User: The target is the type III secretion chaperone SycN: MGIELVLDELAYLWGIPLSLEKGAIQIIGKDGSEWFLECPDDSGLLTIHTSLGLRPETVKEYQYWLSLNTNRSKLSFSWVGLQKGIVCLGVSLPSEFLDATLLSNLFDNLYELRENLIQH

The starting nanobody, numbered sequentially, is: DVQLVESGGGLVQPGGSLRLSCAASGDILSSRSVGWYRQAPGKQRELVATILKSGSTTYADSVKGRFTISRDNAKNTVYLQMNSLRPEDTAVYYCNAAASPLVPSENDYWGQGTLVTVSS

Computed backbone of the complex, before any changes:
Amino acid sequence: MGIELVLDELAYLWGIPLSLEKGAIQIIGKDGSEWFLECPDDSGLLTIHTSLGLRPETVKEYQYWLSLNTNRSKLSFSWVGLQKGIVCLGVSLPSEFLDATLLSNLFDNLYELRENLIQH
Amino acid sequence: DVQLVESGGGLVQPGGSLRLSCAASGDILSSRSVGWYRQAPGKQRELVATILKSGSTTYADSVKGRFTISRDNAKNTVYLQMNSLRPEDTAVYYCNAAASPLVPSENDYWGQGTLVTVSS
Repeated sequence: MGIELVLDELAYLWGIPLSLEKGAIQIIGKDGSEWFLECPDDSGLLTIHTSLGLRPETVKEYQYWLSLNTNRSKLSFSWVGLQKGIVCLGVSLPSEFLDATLLSNLFDNLYELRENLIQH
Repeated sequence: DVQLVESGGGLVQPGGSLRLSCAASGDILSSRSVGWYRQAPGKQRELVATILKSGSTTYADSVKGRFTISRDNAKNTVYLQMNSLRPEDTAVYYCNAAASPLVPSENDYWGQGTLVTVSS
């Protein structure tokens, strides 16, 4: 019950419908960026992630992105990874501790971080 | 019955500067992300700059280094300082106050716009 209520409250705050379909929601940002919110049944874990649109090609580039995952001053609780060879940025946390305000703030923080990482 | 009012538009020569203001009739700018958008004739409205609730700023590539967004919570006003203006900056500029910098919403507040013309 908790996650659906949280998503209803977020939908009200944002003024758009938010409904899980097969444990996920796709959101298209104002800038055309693609965002995913995943909360699969029985996982108890909510994940928000987005693509940076960057494709590492060299060992040095892979090392850069991997090294960021231990850089707490830059990523804090966020992570970077590869999805089909493209860098993605995300955050994962237990769904039971969420409310709509925290979830909205997580999106804001990831948005800011995404912009910083792309412009780097 | 909260309203956003833009001002500061006008005619300016290339290379010139203008400062746009977005004043709110209620105290909504300190708790929302504020964006400046622009729309040239026959084109889609595009995001130009955003200031987040945290105070962090982001910019479209086309204006980086030339435009600066700032917020004065005491005056309930957000500014867009536009330097080194070019003819392609000619557009109607709109202020937007949103619950999220990411998600388009029916709950956003929009101003009526202020015209900026950059021409010899």

All structures and binding outcomes here are inferred by computation, not observed in experiments.

The first design is p.Ser100Phe + p.Pro101Arg. In CDR3, Ser100 touches target Trp14 and makes a backbone hydrogen bond to Lys30, while Pro101 rests on target Asp108 and Tyr111. What happens?

Reply: It ranks lower than the start, which is kept. No reliable binding arrangement emerges. The larger side chains may crowd the loop, but their effects cannot be separated.

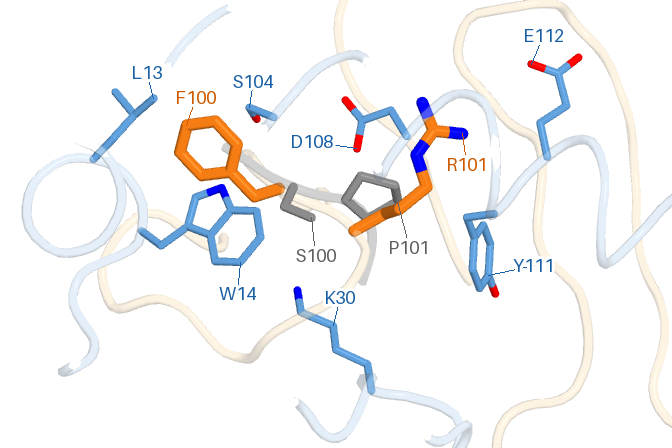
Replacements p.Ser100Phe + p.Pro101Arg, with old side chains gray, new ones orange and target residues, including Trp14, Lys30 and Tyr111, blue. Dashes in these pictures mark polar contacts in a single prediction; a bond that most other predictions lack is treated as absent in the text.

User: What about p.Ser56Gly? This CDR2 serine lies against target Glu112 and hydrogen-bonds to it.

Reply: It ranks far higher and becomes the best design so far. Gly56 hardly reaches Glu112, but binder Leu52, Thr58 and Tyr59 gain contacts with target Asp108, Glu112 and Gln119 respectively, while Pro101 leaves target Asp108. Removing the side chain probably lets CDR2 settle better against this helix.

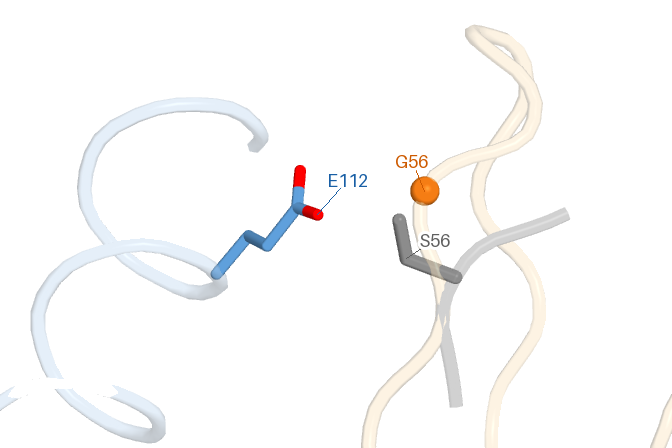
Replacement p.Ser56Gly beside target Glu112.

User: Next is p.Leu102Arg. In CDR3, Leu102 sits against target Trp35, Phe107 and Tyr111, and its backbone pairs with that of Lys30.

Reply: This ranks far lower and is dropped, with no dependable placement on the target. An aromatic patch likely suits a hydrocarbon side chain much better than a charged one.

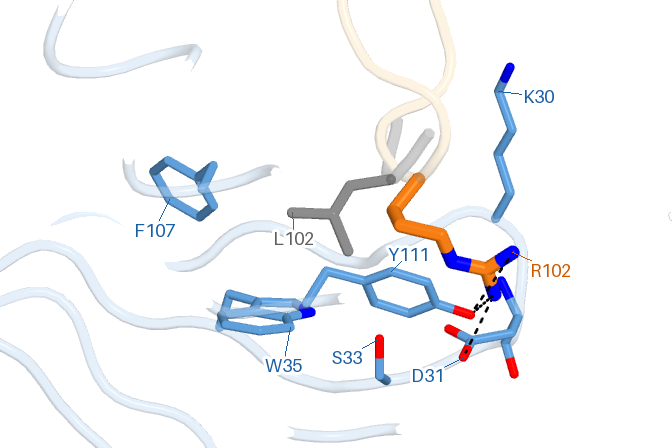
Replacement p.Leu102Arg with target Trp35, Phe107 and Tyr111.

User: And p.Ala99Tyr + p.Pro101Phe? These CDR3 residues touch target Trp14 and Tyr111 respectively.

Reply: The pair ranks far lower and is set aside. Tyr99 meets target Leu13 instead, while Phe101 keeps Tyr111 and adds a backbone hydrogen bond to target Lys30. Binder Tyr59 loses its bond to target Gln119, so the added rings may shift the whole nanobody.

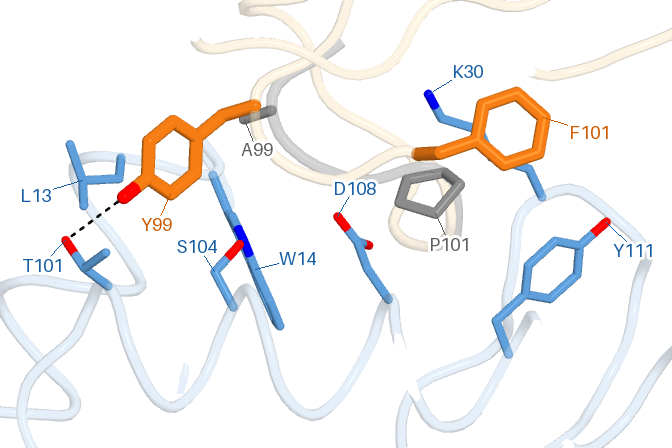
Replacements p.Ala99Tyr + p.Pro101Phe near target Leu13, Trp14 and Tyr111.

User: The binder's own Asp108, in CDR3, forms a salt bridge with target Lys30. How does p.Asp108Asn fare?

Reply: It ranks far lower, so aspartate stays. The modelled complex is too uncertain to read contacts from. Asparagine is similar in size but neutral, suggesting that the negative charge matters.

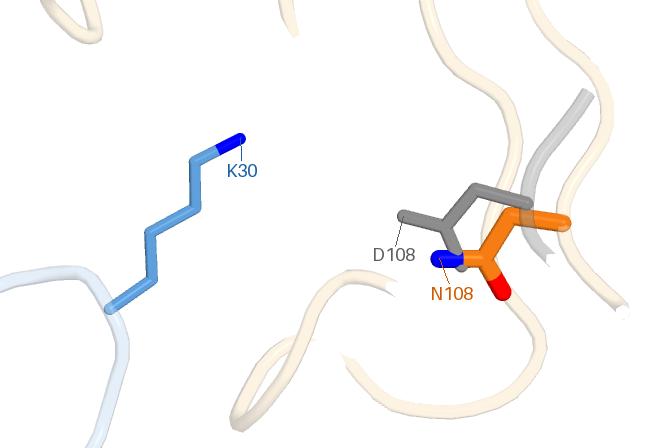
Binder replacement p.Asp108Asn beside target Lys30.

User: Consider p.Lys53His + p.Pro104Val. Lys53 in CDR2 hydrogen-bonds to target Ser104 and salt-bridges target Asp108; Pro104 in CDR3 touches target Lys30.

Reply: The design ranks lower and is not kept. Val104 still touches Lys30, but His53 trades the salt bridge for a hydrogen bond and packing, and two bonds to target Gln119 disappear. Losing the charge pair is a plausible cause, though it is not isolated.

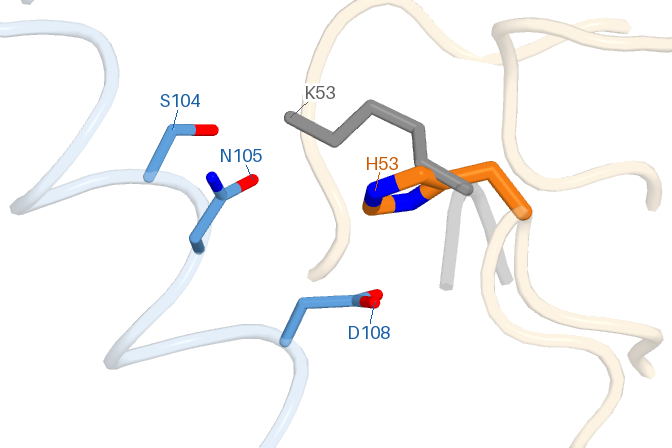
Replacement p.Lys53His with target Ser104, Asn105 and Asp108.

User: What of p.Ala99Pro + p.Glu106Pro in CDR3? Ala99 leans on target Trp14, and Glu106 has no consistent partner.

Reply: Together they rank higher, giving a new best design so far. Pro99 keeps Trp14, Pro106 reaches target Gly15, and binder Pro101 and Pro104 gain target Asp108 and Gly29 respectively. Proline restricts the backbone, so either replacement may hold the loop in a suitable shape.

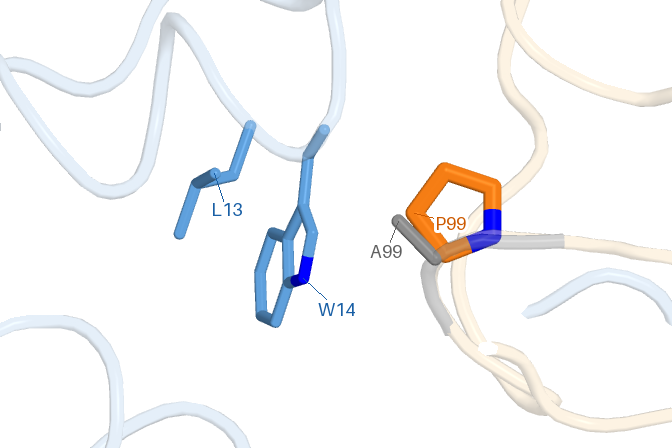
Replacement p.Ala99Pro near target Leu13 and Trp14.

User: Now take p.Thr50Asn + p.Pro99Val + p.Ser100Phe + p.Pro104Ser. Thr50 in CDR2 grazes target Tyr111. Pro99 and Ser100 touch target Trp14, Ser100 bonds to Lys30, and Pro104 covers target Gly29 and Lys30.

Reply: That ranks far lower and is discarded. Asn50 and Val99 keep similar contacts, while binder Ser104 only skims the target. Phe100 spreads over target Trp14, Trp35, Phe107 and Tyr111 as binder Leu102 loses Gly29 and Phe107, so the two may compete for one patch.

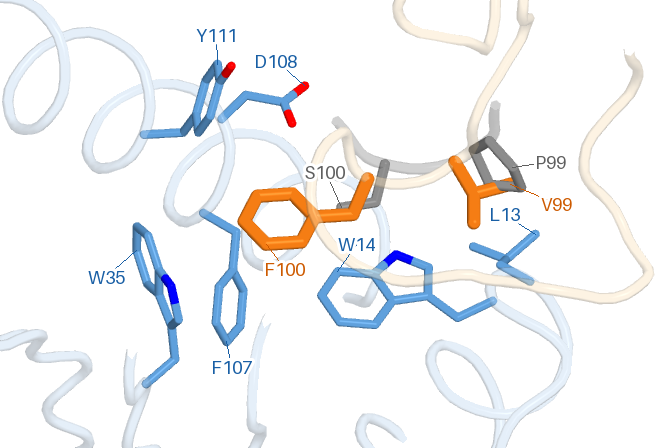
Replacements p.Pro99Val + p.Ser100Phe with target Trp14, Trp35, Phe107 and Tyr111.

User: How about p.Ser100Tyr + p.Pro101Leu? Ser100 contacts target Trp14 and Lys30, and Pro101 contacts target Asp108 and Tyr111.

Reply: It ranks far lower, and neither is retained. Tyr100 meets target Leu13 and Ser104, Leu101 keeps Tyr111, and new backbone hydrogen bonds form. However, binder Lys53 loses its salt bridge and Pro99 leaves target Trp14, suggesting that the bulk displaces more useful contacts.

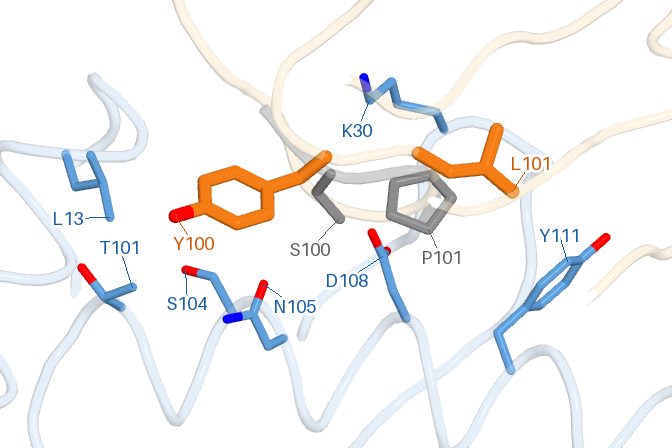
Replacements p.Ser100Tyr + p.Pro101Leu near target Leu13, Lys30, Asp108 and Tyr111.

User: Next comes p.Leu52Met + p.Thr58Leu + p.Pro99Leu + p.Pro104Leu. In CDR2, Leu52 touches target Asp108 and Glu112, and Thr58 touches Glu112 and Glu115. The prolines rest on target Trp14, Gly29 and Lys30.

Reply: This combination ranks far lower and is dropped. Met52 and Leu58 both reach target Tyr111, but Leu99 and Leu104 make only faint contact, and hydrogen bonds to target Gln119 and Lys30 are lost. Removing the prolines may loosen CDR3, although four replacements obscure the cause.

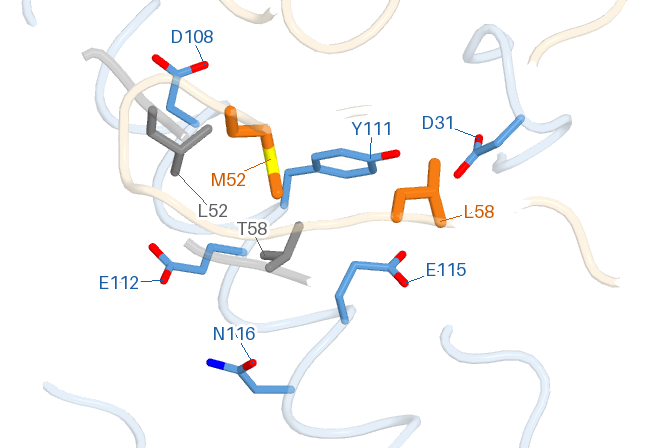
Replacements p.Leu52Met + p.Thr58Leu beside target Tyr111, Glu112 and Glu115.

User: And p.Thr58Asn + p.Tyr59Ile + p.Ala98Asp + p.Leu102Ser? Thr58 touches target Glu112 and Glu115, Tyr59 bonds through its backbone to Gln119, and Ala98 brushes Lys30. Leu102 contacts target Gly29, Lys30 and the aromatic patch.

Reply: It ranks far lower, so none carries forward. Asp98 gains a salt bridge with target Lys30, but Asn58 and Ile59 largely disengage, and Ser102 loses target Gly29 and Phe107. The lost contacts probably outweigh the new charge pair.

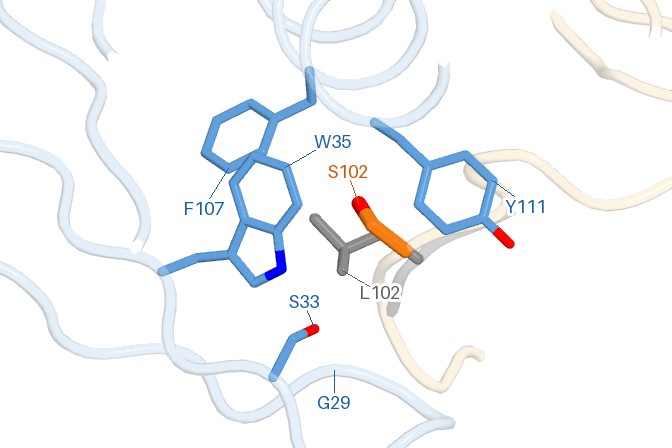
Replacement p.Leu102Ser with target Gly29, Trp35, Phe107 and Tyr111.

User: What about p.Lys53Arg + p.Thr57Asp + p.Leu102Gly + p.Val103Ile? Lys53 bonds to target Ser104, Asn105 and Asp108, and Thr57 grazes Glu112 and Asn116. Leu102 occupies the aromatic patch, and Val103 touches target Trp14 and Ile16.

Reply: The design ranks far lower and is left behind. Arg53 keeps the same partners, Asp57 gains a backbone bond to target Glu112, and Ile103 exchanges target Ile16 for Phe107. Gly102 retains only its backbone pairing with target Lys30, making the missing hydrophobic side chain a likely contributor.

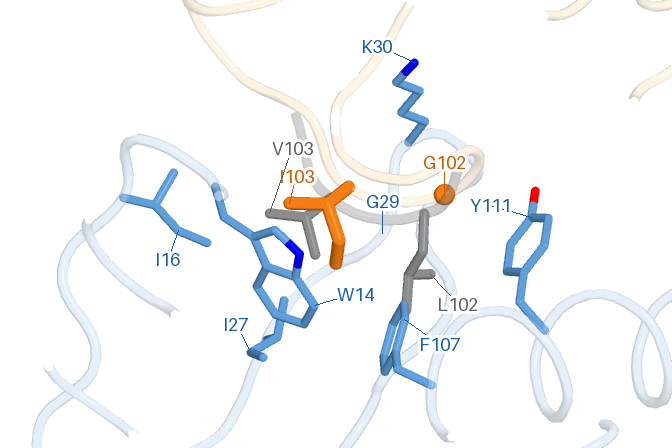
Replacements p.Leu102Gly + p.Val103Ile near target Trp14, Lys30 and Phe107.

User: How does p.Val103Ala + p.Pro106Arg do? Val103 lies against target Trp14 and Ile16, and Pro106 against target Gly15.

Reply: It ranks far lower and is not adopted. Arg106 hydrogen-bonds to the Gly15 backbone, but Ala103 scarcely reaches the target, and binder Ser100 loses its bond to target Lys30. Reduced hydrophobic contact and a looser loop could both contribute.

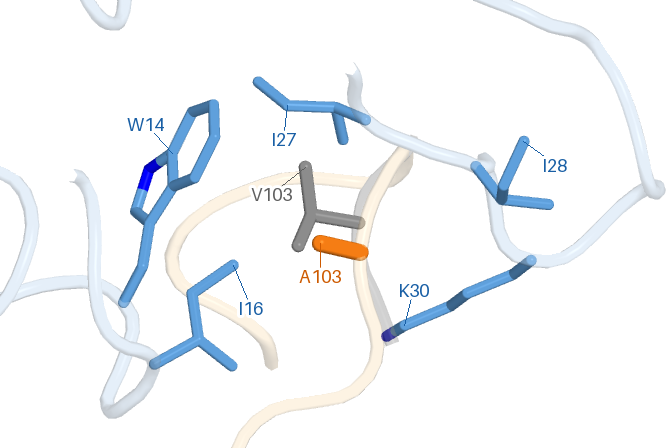
Replacement p.Val103Ala with target Trp14, Ile16 and Ile27.

User: Asn107 in CDR3 hydrogen-bonds to the backbone of target Leu13. What does p.Asn107Gly do?

Reply: The design ranks lower, so asparagine remains. Gly107 makes no lasting contact, and binder Pro104 loses target Gly29. The asparagine probably helps anchor this end of the loop.

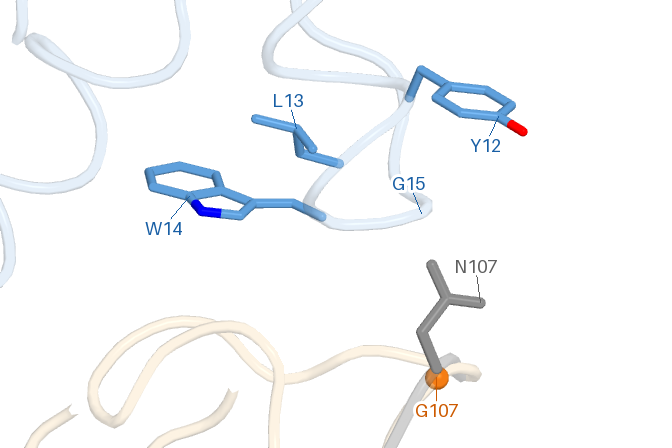
Replacement p.Asn107Gly beside target Tyr12, Leu13 and Trp14.

User: Next is p.Gly56His + p.Thr57Asn. Both existing residues only brush target Glu112, with Thr57 also near target Asn116.

Reply: This pair ranks far lower and is discarded. His56 presses on Glu112, while Asn57 finds no stable partner. Binder Ser54 gains a bond to Glu112, but Thr58 leaves it, and two bonds to target Gln119 vanish. A side chain at position 56 may hinder the seating of CDR2.

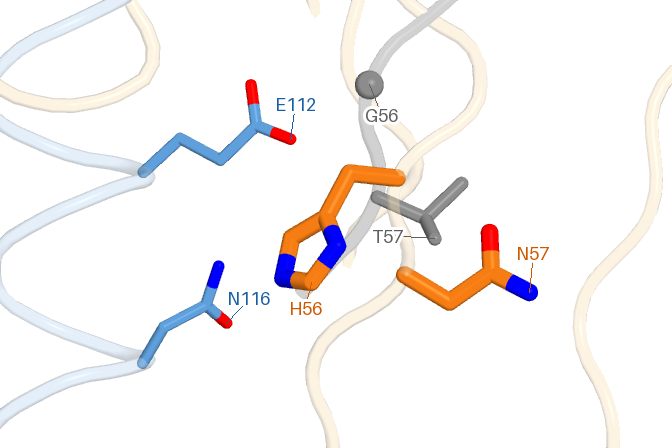
Replacements p.Gly56His + p.Thr57Asn near target Glu112 and Asn116.

User: Consider p.Leu52Ile + p.Gly56Thr + p.Tyr59Trp + p.Leu102Ile. Leu52 touches target Asp108 and Glu112, Gly56 grazes Glu112, Tyr59 bonds to Gln119, and Leu102 sits on the aromatic patch.

Reply: It ranks far lower, leaving the best design so far unchanged. Ile102 keeps the aromatic contacts. Ile52 trades target Asp108 for Tyr111, Thr56 hydrogen-bonds to Glu112, and Trp59 hardly reaches Gln119. Filling position 56 may again be costly, though the replacements are not separated.

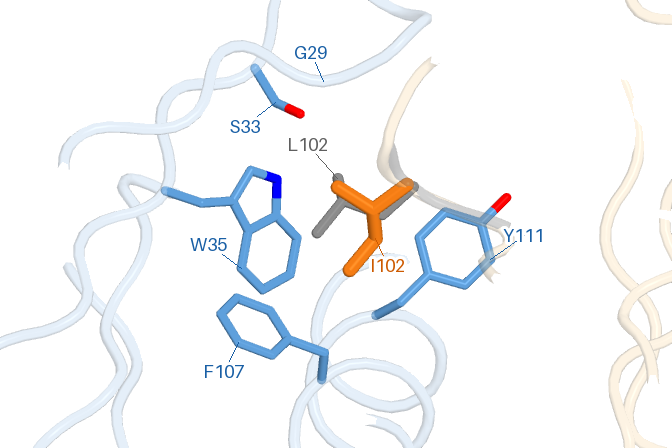
Replacement p.Leu102Ile with target Trp35, Phe107 and Tyr111.

User: And p.Ser54Thr + p.Thr58Val + p.Pro101Ala + p.Leu102Ile? Ser54 in CDR2 skims target Glu112, and Thr58 touches Glu112 and Glu115. Pro101 meets target Asp108 and Tyr111, and Leu102 the aromatic patch.

Reply: This ranks higher and becomes the best design so far. Thr54 lies against target Asn105 and Asn109, hydrogen-bonding to the latter, and Val58 adds target Tyr111. The Ala101 backbone and binder Ser33 both bond to target Asp108, while Ile102 preserves leucine's contacts. Alanine offers a backbone NH that proline lacks. These gains plausibly outweigh contacts lost at binder Tyr59, Pro99 and Val103, but no single replacement can be credited.

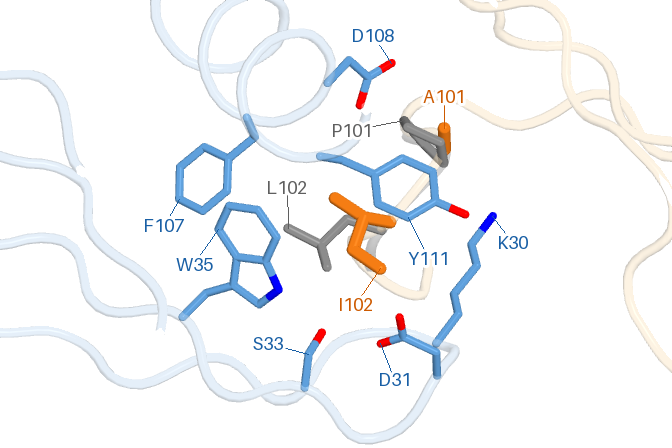
Replacements p.Pro101Ala + p.Leu102Ile near target Trp35, Phe107, Asp108 and Tyr111.

User: What of p.Leu52Ala + p.Lys53Ser + p.Val58Asp + p.Val103Tyr? Leu52, Lys53 and Val58 line the target helix, including Asp108, Glu112 and Glu115. Val103 touches target Trp14, Ile27 and Phe107.

Reply: It ranks far lower and is dropped, without a trustworthy model of the complex. Possible reasons include removing the salt-bridging lysine, placing aspartate beside target glutamates, and crowding position 103.

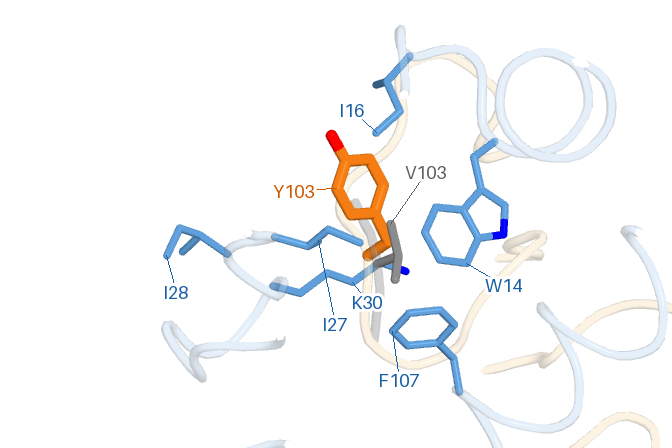
Replacement p.Val103Tyr with target Trp14, Ile27 and Phe107.

User: Which design is best overall, and what does this target want?

Reply: The best carries p.Ser54Thr + p.Ser56Gly + p.Thr58Val + p.Ala99Pro + p.Pro101Ala + p.Leu102Ile + p.Glu106Pro. It ranks far higher than the start and has a confidently predicted interface. Its sequence is: DVQLVESGGGLVQPGGSLRLSCAASGDILSSRSVGWYRQAPGKQRELVATILKTGGTVYADSVKGRFTISRDNAKNTVYLQMNSLRPEDTAVYYCNAAPSAIVPSPNDYWGQGTLVTVSS

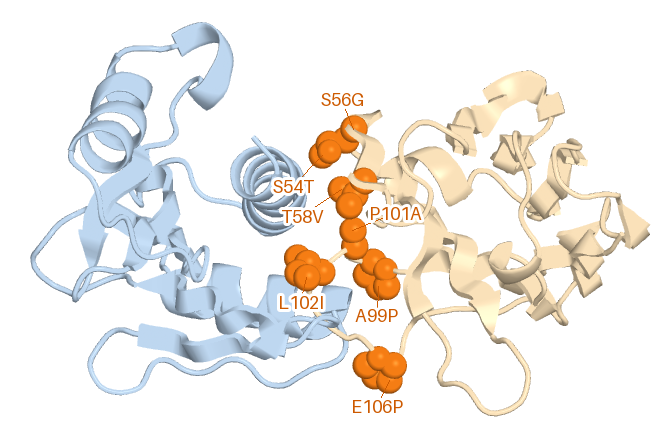
The whole final complex, with the target pale blue, the binder pale orange and side chains differing from the start as orange spheres.

In CDR3, the predictions favor leucine or isoleucine at 102 against target Trp35, Phe107 and Tyr111, with valine at 103 beside target Trp14. They also favor small residues at 100 and 101, asparagine at 107 to bond with the target backbone, and a negative charge at binder 108. Prolines at 99, 104 and 106 appear helpful, though that evidence comes only from combined replacements.

Along the target's acidic helix, the predictions favor a CDR2 with leucine at 52, a positive charge at 53, compact branched residues at 54 and 58 and, most clearly, glycine at 56. They disfavor designs that add bulk at 99 to 101, put a charged or tiny residue at 102, neutralize binder Asp108 or restore a side chain at 56, even when new contacts appear.